Designing a helical minibinder against a DUF1508 domain-containing protein

The target was a bacterial DUF1508 domain-containing protein, with this sequence: MAGKFELYTDKAGEFRFRLKAGNGEIILASEGYKQKASAENGIASVQKNAPEDARYERKETKSGKHMFNLKATNGQVIGTSESYESTSGRDNGIESVKKNAPDARIEDLT

The starting design was an 82-residue minibinder: MEKLAFALFKKMTVEEQLDFIELSVDLINEPNEETIERLREILKEAGFDASKEEALELAEVGHDGMREFFAIYDKLLAKLEQ

Folding the sequences together gives this model.
């Protein structure tokens, strides 16, 4: 089972992507991009940066749960995780992104 | 607040449900007035006239339950395609 990116248009007309693991679980969500090419570059940036542990910002939510952001080399957040009940769950999520992102196919739903 | 979020989510259209998830995630990283107001409008149409503070609390719940919200959204989308 291989992970995939889903590229789509949101209600406001902006372009977004989400990364799904092979089991269909969403493991990263993007921000909205005003241009489709920018979202496509965002996907490529996730694929390039996902293997690098230094690109992951580990943080806590206001409610005290755990999350991470994946960042590009310039510090821009290019993907945001779900919330996790534990740091080990969050770290497993990071490993899932590392595993699924580099070779994931792109499903263009726009 | 968690029960309220899921109850409101199920009253939303499929398009509004995705928007709720997306705006919730956007607000976790960088709150801004435009995004807060877009979320408040969705909540109001689902039956809850949220204050700015209530909308931010619901966004926290939306992010906390992102996996569950996406799972509900995917199920509803599959029903519409039948």
């Amino acid at each position: 089972m291989a992970g995939k990116f889903e590229l789509y248009t949101d209600k406001a007309g902006e372009f977004r992507f989400r990364l799904k693991a092979g089991n269909g679980e969403i493991i990263l969500a993007s921000e909205g991009y005003k241009q489709k090419a920018s979202a496509e570059n965002g996907i490529a940036s996730v694929q390039k940066n996902a293997p690098e542990d230094a690109r992951y910002e580990r943080k806590e939510t206001k409610s005290g749960k755990h999350m991470f952001n994946l960042k590009a080399t310039n510090g821009q957040v290019i993907g945001t995780s779900e919330s996790y009940e534990s740091t080990s769950g969050r770290d497993n999520g990071i490993e899932s992104v590392k595993k699924n992102a580099p070779d994931a196919r792109i499903e263009d739903l726009t | 607040m968690e029960k309220l979020a899921f109850a409101l989510f199920k009253k939303m259209t499929v398009e509004e449900q995705l928007d709720f998830i997306e705006l919730s995630v956007d607000l976790i990283n960088e709150p801004n007035e435009e995004t807060i107001e877009r979320l408040r409008e969705i909540l109001k149409e689902a039956g809850f006239d949220a204050s700015k503070e209530e909308a931010l609390e619901l966004a926290e719940v939306g992010h906390d339950g992102m996996r569950e919200f996406f799972a509900i959204y995917d199920k509803l989308l599959a029903k519409l395609e039948q």

The site lay mostly on the target's beta strands. Helix 2 of the binder ran past target Tyr8, Lys11, Arg16, Met67, Asn69 and Thr80. Helix 4 met the target between Arg18 and Ile26, between Thr61 and Met67, and along the loop from Ser81 to Ser83. All structures and outcomes here were predicted by a computational model, and none was checked by experiment.

Each variant was made from the best design so far, called the parent sequence, and compared with it. Mutations always refer to the binder, and were carried forward only when the variant improved on its parent.

The first variant carried Met66→Asp in helix 4, where the methionine had rested against target Ser81 and Glu82. It was predicted to be a far worse binder, and could not be placed on the target with confidence. The likely reason was that a flexible nonpolar side chain had given way to a short acid, which target Glu82 would repel.

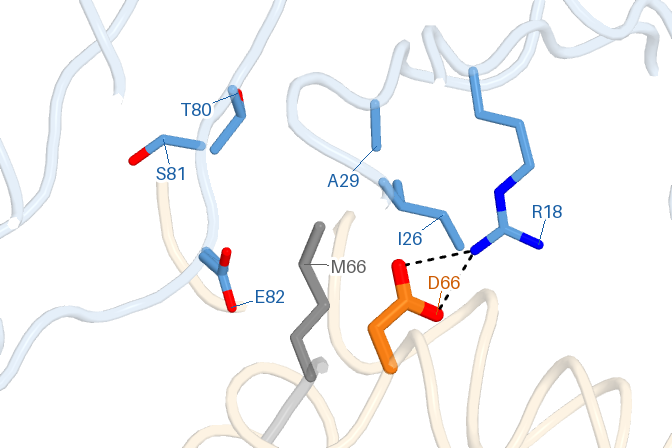
Met66→Asp, with the old side chain gray, the new one orange, and target residues including Ser81 and Glu82 blue. Dashes in these pictures mark polar contacts in a single prediction; the discussion ignores those that don't recur across predictions.

Glu22→Gln changed a helix 2 residue that lay against target Tyr8 and Arg16, with a hydrogen bond to the first and a salt bridge to the second, but also sat near the like charge of target Asp10. With this mutation in the sequence, predicted affinity was about the same. Glutamine kept the packing and the hydrogen bond, so losing the attraction and losing the repulsion may have roughly cancelled.

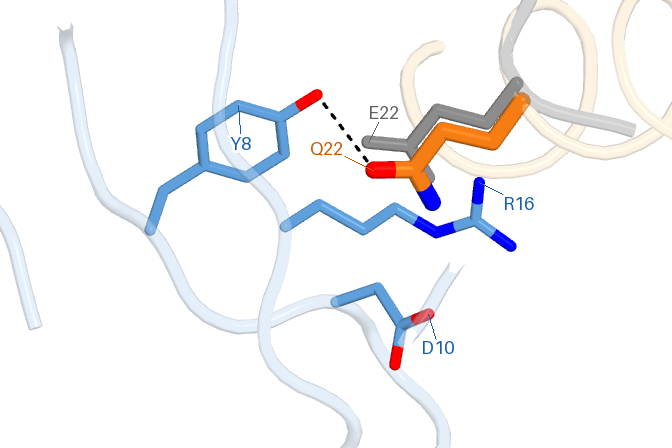
Glu22→Gln beside target Tyr8, Asp10 and Arg16.

The next variant combined Asn29→His, Asp64→Glu and Phe70→Val. The asparagine had hydrogen-bonded to target Asn69 and Thr80, the aspartate had contacted target Lys65 and Ser83, and the phenylalanine had covered target Arg18 and Ile26. Together the mutations made predicted binding far worse. No reliable complex emerged, and the loss could not be assigned to any one change.

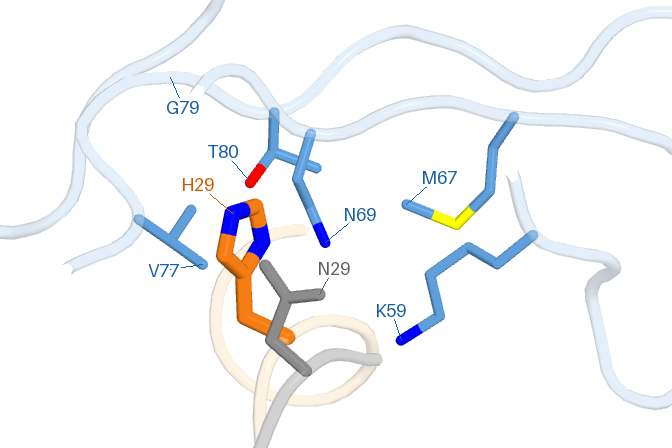
Asn29→His, overlaid on the parent's pose, near target Lys59, Asn69 and Thr80.

Asp64→Tyr replaced the helix 4 aspartate that leaned on target Lys65 and hydrogen-bonded to target Ser83. The prediction was a worse binder, whose position on the target was uncertain. A bulky, uncharged ring probably suited this polar spot beside a lysine less well than a small acid.

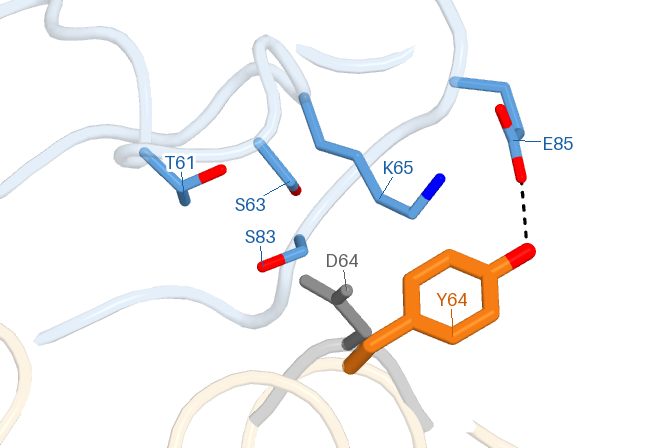
Asp64→Tyr among target Ser63, Lys65 and Ser83.

Asp64→Glu, now on its own, lengthened the same acid beside target Lys65 and Ser83. Once it was in place, computed affinity was essentially unchanged. Glutamate touched both residues, formed a salt bridge with the lysine and hydrogen-bonded to target Ser63. Either acid seemed acceptable, which pointed to binder position 29, position 70 or both in the earlier triple mutant.

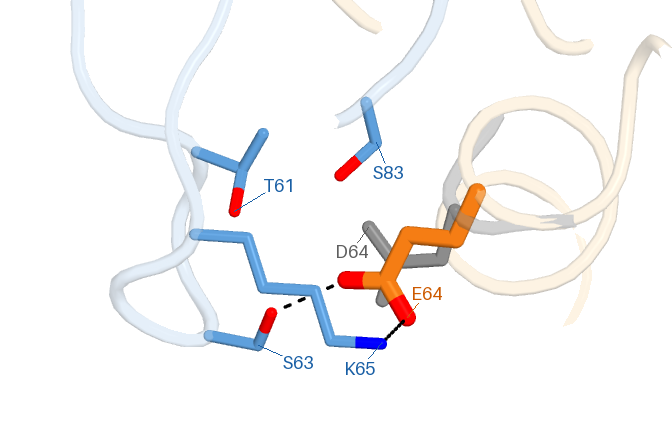
Asp64→Glu with target Thr61, Ser63, Lys65 and Ser83.

Asp26→Lys reversed the charge of a helix 2 residue that formed a salt bridge with target Arg16. The design was predicted to bind far worse, and it had no dependable binding mode. Setting a positive charge opposite the arginine presumably turned attraction into repulsion.

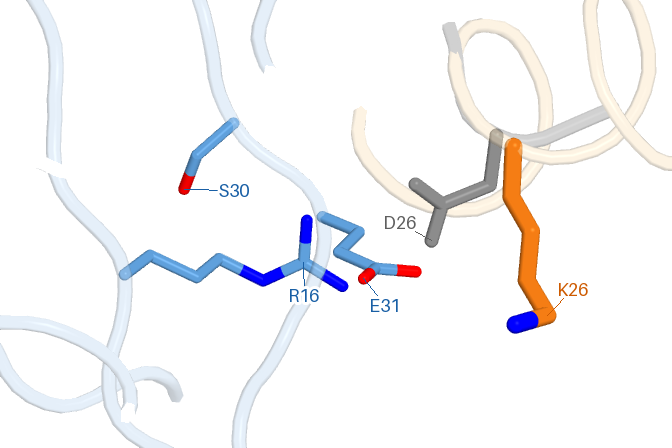
Asp26→Lys near target Arg16, Ser30 and Glu31.

Leu18→Lys, Asp19→Asn and His63→Arg came together. In helix 2, the leucine had touched target Tyr8 and the aspartate target Lys11. In helix 4, the histidine had nestled against target Met67, Glu82 and Ser83 while hydrogen-bonding to the backbone of target Ser81. This was a far worse binder by prediction. Its placement was too doubtful for the contacts to show which mutation mattered.

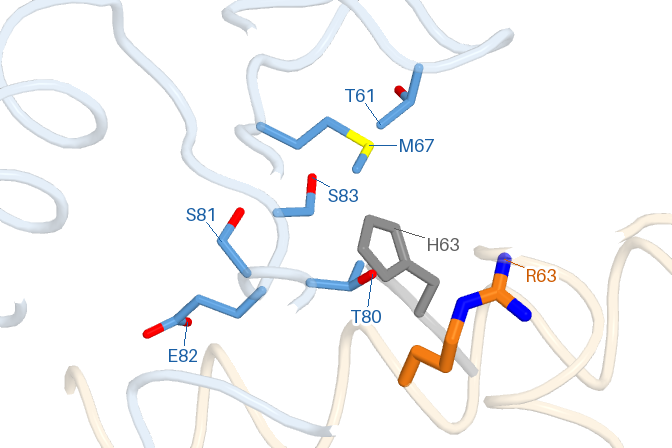
His63→Arg, overlaid on the parent's pose, with target Met67, Ser81, Glu82 and Ser83.

Another variant carried Val25→Tyr, Ile28→Tyr and Asp74→Tyr. The valine had sat against target Thr80 and the isoleucine against target Met67, while the aspartate had paired with target Lys20. With the tyrosines present, expected affinity was far lower, and no trustworthy arrangement of the two proteins was found. Crowding by the large rings and loss of the salt bridge were both plausible causes.

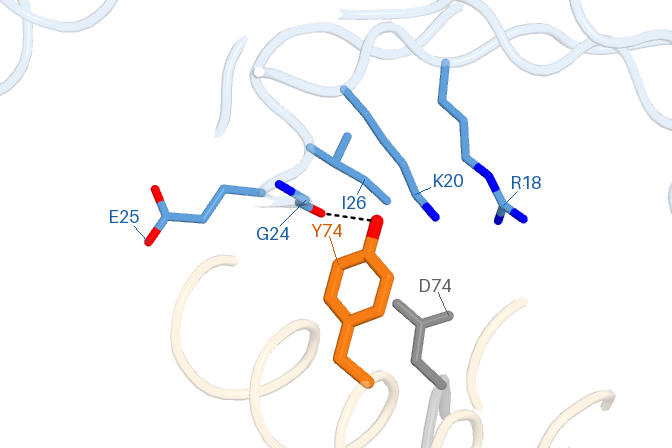
Asp74→Tyr near target Arg18, Lys20 and Ile26.

Asp26→Asn exchanged the acid paired with target Arg16 for a neutral amide of similar shape. It made modelled binding worse, and left the geometry of the complex unresolved. Since neutralizing this position hurt and reversing its charge hurt more, the negative charge itself appeared to matter.

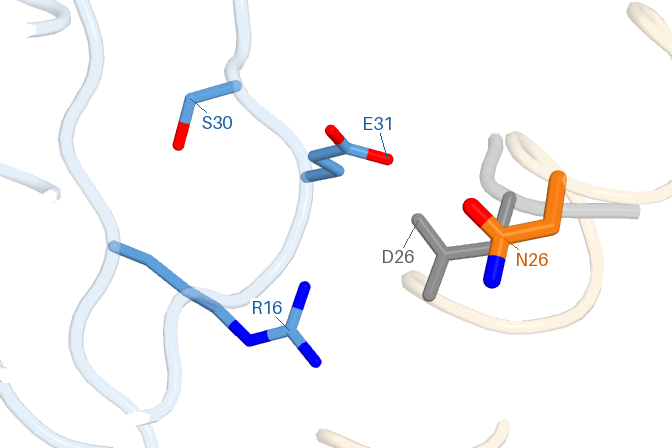
Asp26→Asn with target Arg16, Ser30 and Glu31.

Glu22→His returned to the glutamate that engaged target Tyr8 and Arg16 close to target Asp10. The variant was predicted to be a far better binder and became the parent sequence. Histidine lay against both the tyrosine and the arginine and hydrogen-bonded to each. Nearby, binder Leu18 reached target Asp10, while binder Asp19 left target Lys11 and approached that same acid. Glutamine had removed the charge without benefit, so the gain probably came from a ring that could both pack and form hydrogen bonds.

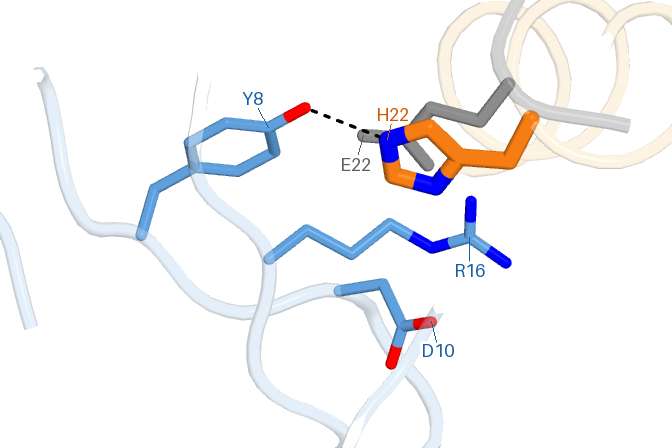
Glu22→His beside target Tyr8, Asp10 and Arg16.

His63→Asn shrank the helix 4 residue that fitted against target Met67, Glu82 and Ser83 and bonded to the backbone of target Ser81. Once asparagine was there, predicted affinity fell steeply. The backbone hydrogen bond survived but the packing did not, suggesting that this position needed bulk as well as a polar group.

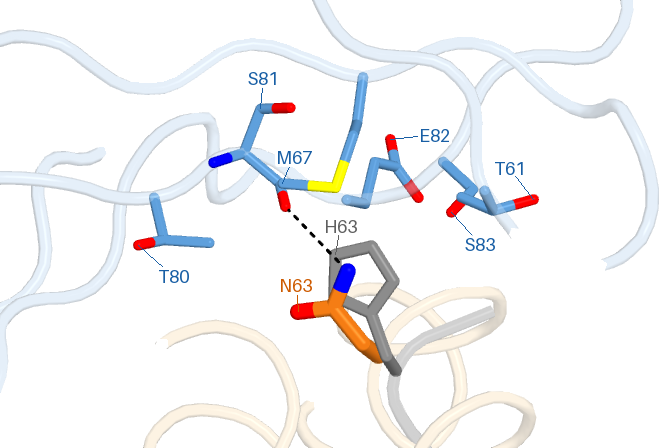
His63→Asn among target Met67, Ser81, Glu82 and Ser83.

Arg67→Leu replaced a helix 4 arginine that formed salt bridges with target Glu25 and Glu82 and a hydrogen bond to the backbone of target Ile26. This made the design bind far worse in the prediction. Leucine touched target Ile26 and Glu82 but could offer them no polar partner, which likely explained the loss.

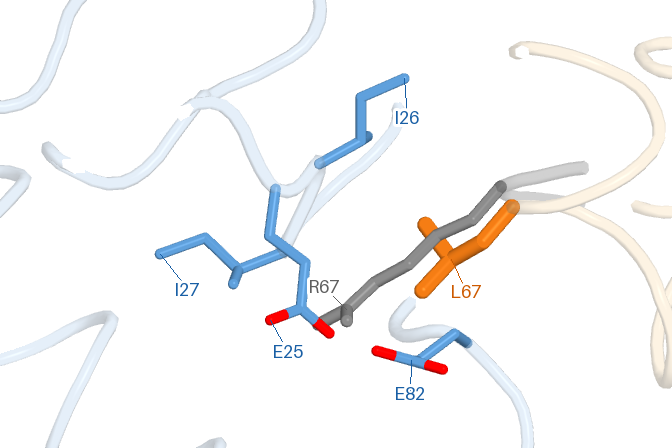
Arg67→Leu with target Glu25, Ile26 and Glu82.

Asp74→Glu extended a helix 4 acid that, in this parent, paired with target Arg18. The computed result was a far worse binder. Glutamate paired with target Lys20 instead. Elsewhere, binder His22 lost its hydrogen bond to target Arg16 and binder Glu60 its bond to target Thr61, although helix 2 gained contacts with target Lys11. The extra methylene may have shifted how the whole binder sat.

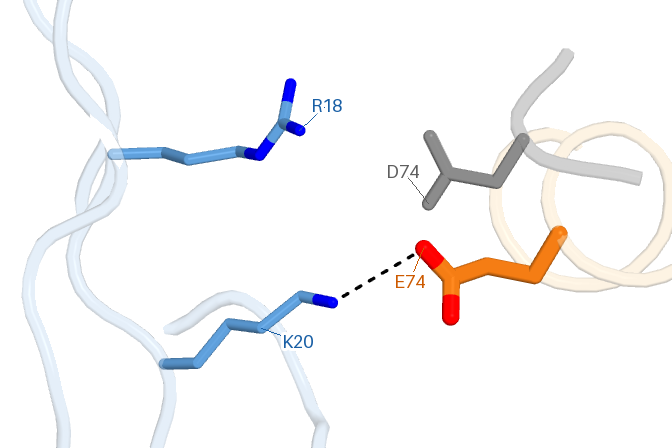
Asp74→Glu beside target Arg18 and Lys20.

His22→Phe altered the ring that packed against and hydrogen-bonded to target Tyr8 and Arg16. With phenylalanine in the sequence, modelled affinity was lower. The new ring kept that packing and also reached target Phe17 and Ala29, but formed no hydrogen bonds, and binder Glu60 lost bonds to target Thr61 and the backbone of target Ser63. Broader nonpolar contact apparently did not repay the polar losses.

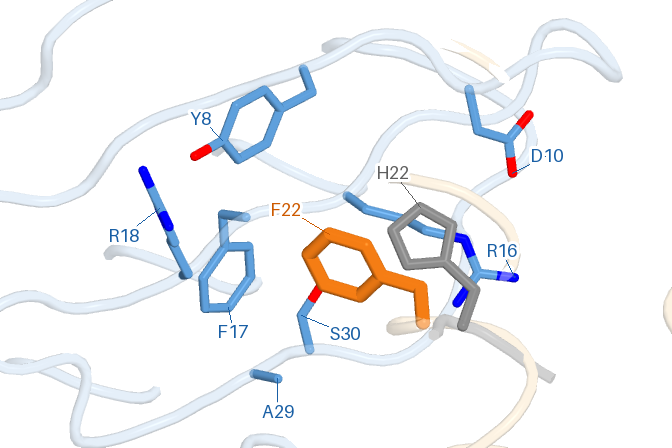
His22→Phe among target Tyr8, Arg16, Phe17 and Ala29.

Asn29→Tyr replaced the helix 2 amide that hydrogen-bonded to target Asn69 and Thr80. It made expected binding far worse. Tyrosine lay against target Glu31, Val77 and Thr80 without those bonds, and binder Leu18 came away from target Tyr8 and Asp10. The large ring probably displaced the helix as well as removing well-matched polar contacts.

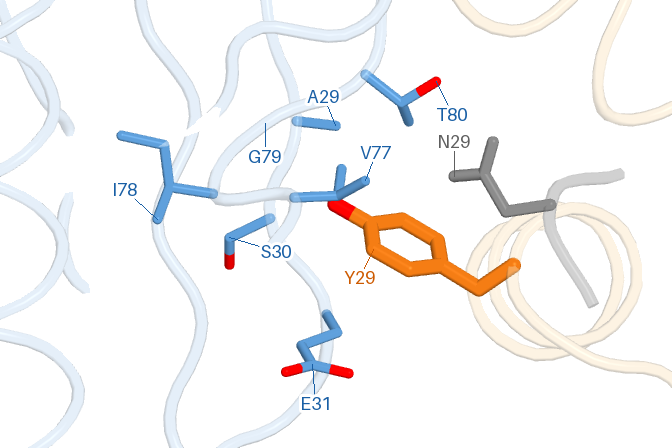
Asn29→Tyr near target Glu31, Val77 and Thr80.

Arg67→Gln revisited the arginine that bridged to target Glu25 and Glu82 and bonded to the backbone of target Ile26. This was predicted to be a better binder, and it became the parent sequence, with binder His22 retained. Glutamine kept the backbone bond, hydrogen-bonded to target Glu82 and fitted against both residues, while binder Ile28 gained contact with target Thr61. The salt bridges thus seemed dispensable, provided hydrogen bonding remained.

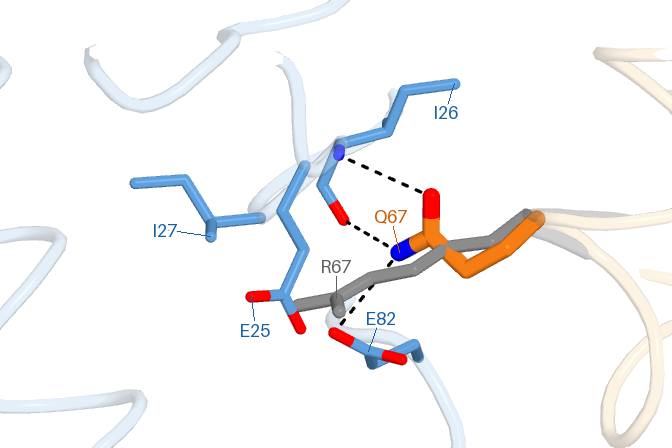
Arg67→Gln with target Glu25, Ile26 and Glu82.

Gln67→Met swapped that amide, bonded to target Glu82 and the backbone of target Ile26, for a nonpolar side chain of similar length. Once it was introduced, computed affinity was far lower. Methionine touched the same two residues but bonded to neither. As with leucine, the inference was that filling this space was not enough.

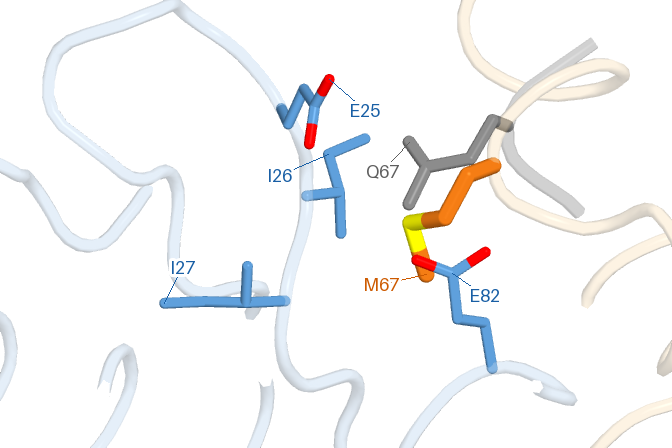
Gln67→Met near target Glu25, Ile26 and Glu82.

Val25→Ile, Pro31→Glu and Leu76→Arg were made together. The valine had touched target Thr80, whereas the loop proline and the helix 4 leucine had no consistent contact with the target. The mutations improved predicted binding, and all three entered the parent sequence. Isoleucine stayed against target Thr80, the new glutamate formed a salt bridge with target Lys62, and the arginine found no lasting partner on the target. The salt bridge was a plausible contributor, but no variant isolated it.

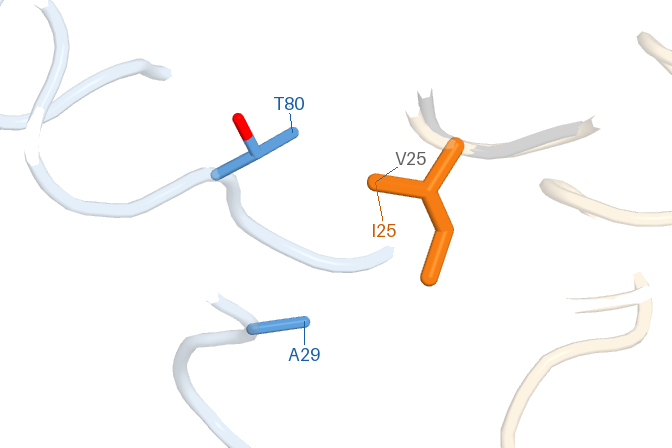
Val25→Ile beside target Ala29 and Thr80.

His63→Lys replaced the ring that sat against target Met67, Glu82 and Ser83 and bonded to the backbone of target Ser81. The prediction was a worse binder. Lysine kept the backbone bond and the methionine contact and hydrogen-bonded to target Ser83, but no longer packed against that serine or target Glu82. Binder Asp64 also lost its salt bridge to target Lys65. Like asparagine, lysine seemed unable to reproduce the ring's fit.

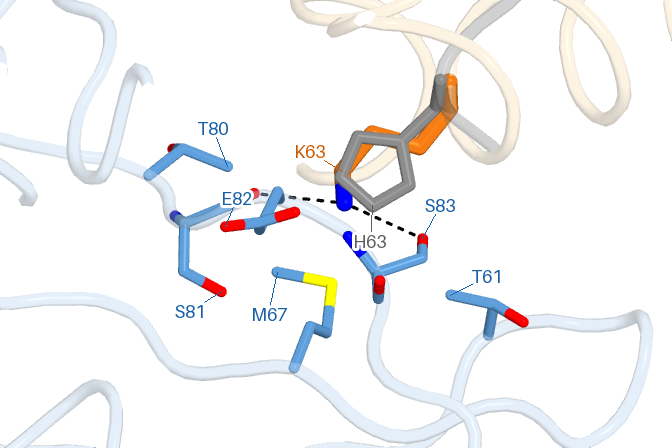
His63→Lys among target Met67, Ser81, Glu82 and Ser83.

The best design overall carried Glu22→His, Val25→Ile, Pro31→Glu, Arg67→Gln and Leu76→Arg. It was predicted to bind far better than the starting design, through a confidently modelled interface.

Its sequence was: MEKLAFALFKKMTVEEQLDFIHLSIDLINEENEETIERLREILKEAGFDASKEEALELAEVGHDGMQEFFAIYDKRLAKLEQ

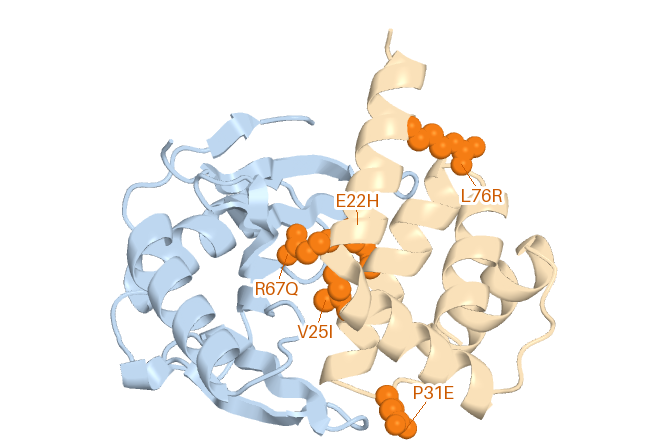
The final complex, with the target pale blue, the binder pale orange, and side chains that differ from the start as orange spheres.

On binder helix 2, the predictions favored histidine at position 22, packing against and hydrogen-bonding to target Tyr8 and Arg16, together with an acid at 26 for the same arginine. They also favored a small amide at 29, facing target Asn69 and Thr80. Aliphatic side chains remained at binder positions 18, 25 and 28, although none of these was tested alone.

On binder helix 4, the predictions favored histidine at 63 against the target's Ser81 to Ser83 loop, either acid at 64, and methionine over aspartate at 66. At binder position 67 they preferred glutamine, bonded to target Glu82 and the backbone of target Ile26, and at 74 the shorter acid, paired with target Arg18. Binder Phe70 over target Arg18 and Ile26, and binder Glu31 opposite target Lys62, were supported only by combined mutations.

The predictions argued against removing or reversing the charge at binder position 26, placing tyrosine at 29 or 64, lengthening the acid at 74, and using nonpolar side chains at 22 or 67. Overall they favored polar side chains of matching size that could pack against this target and hydrogen-bond to it at once.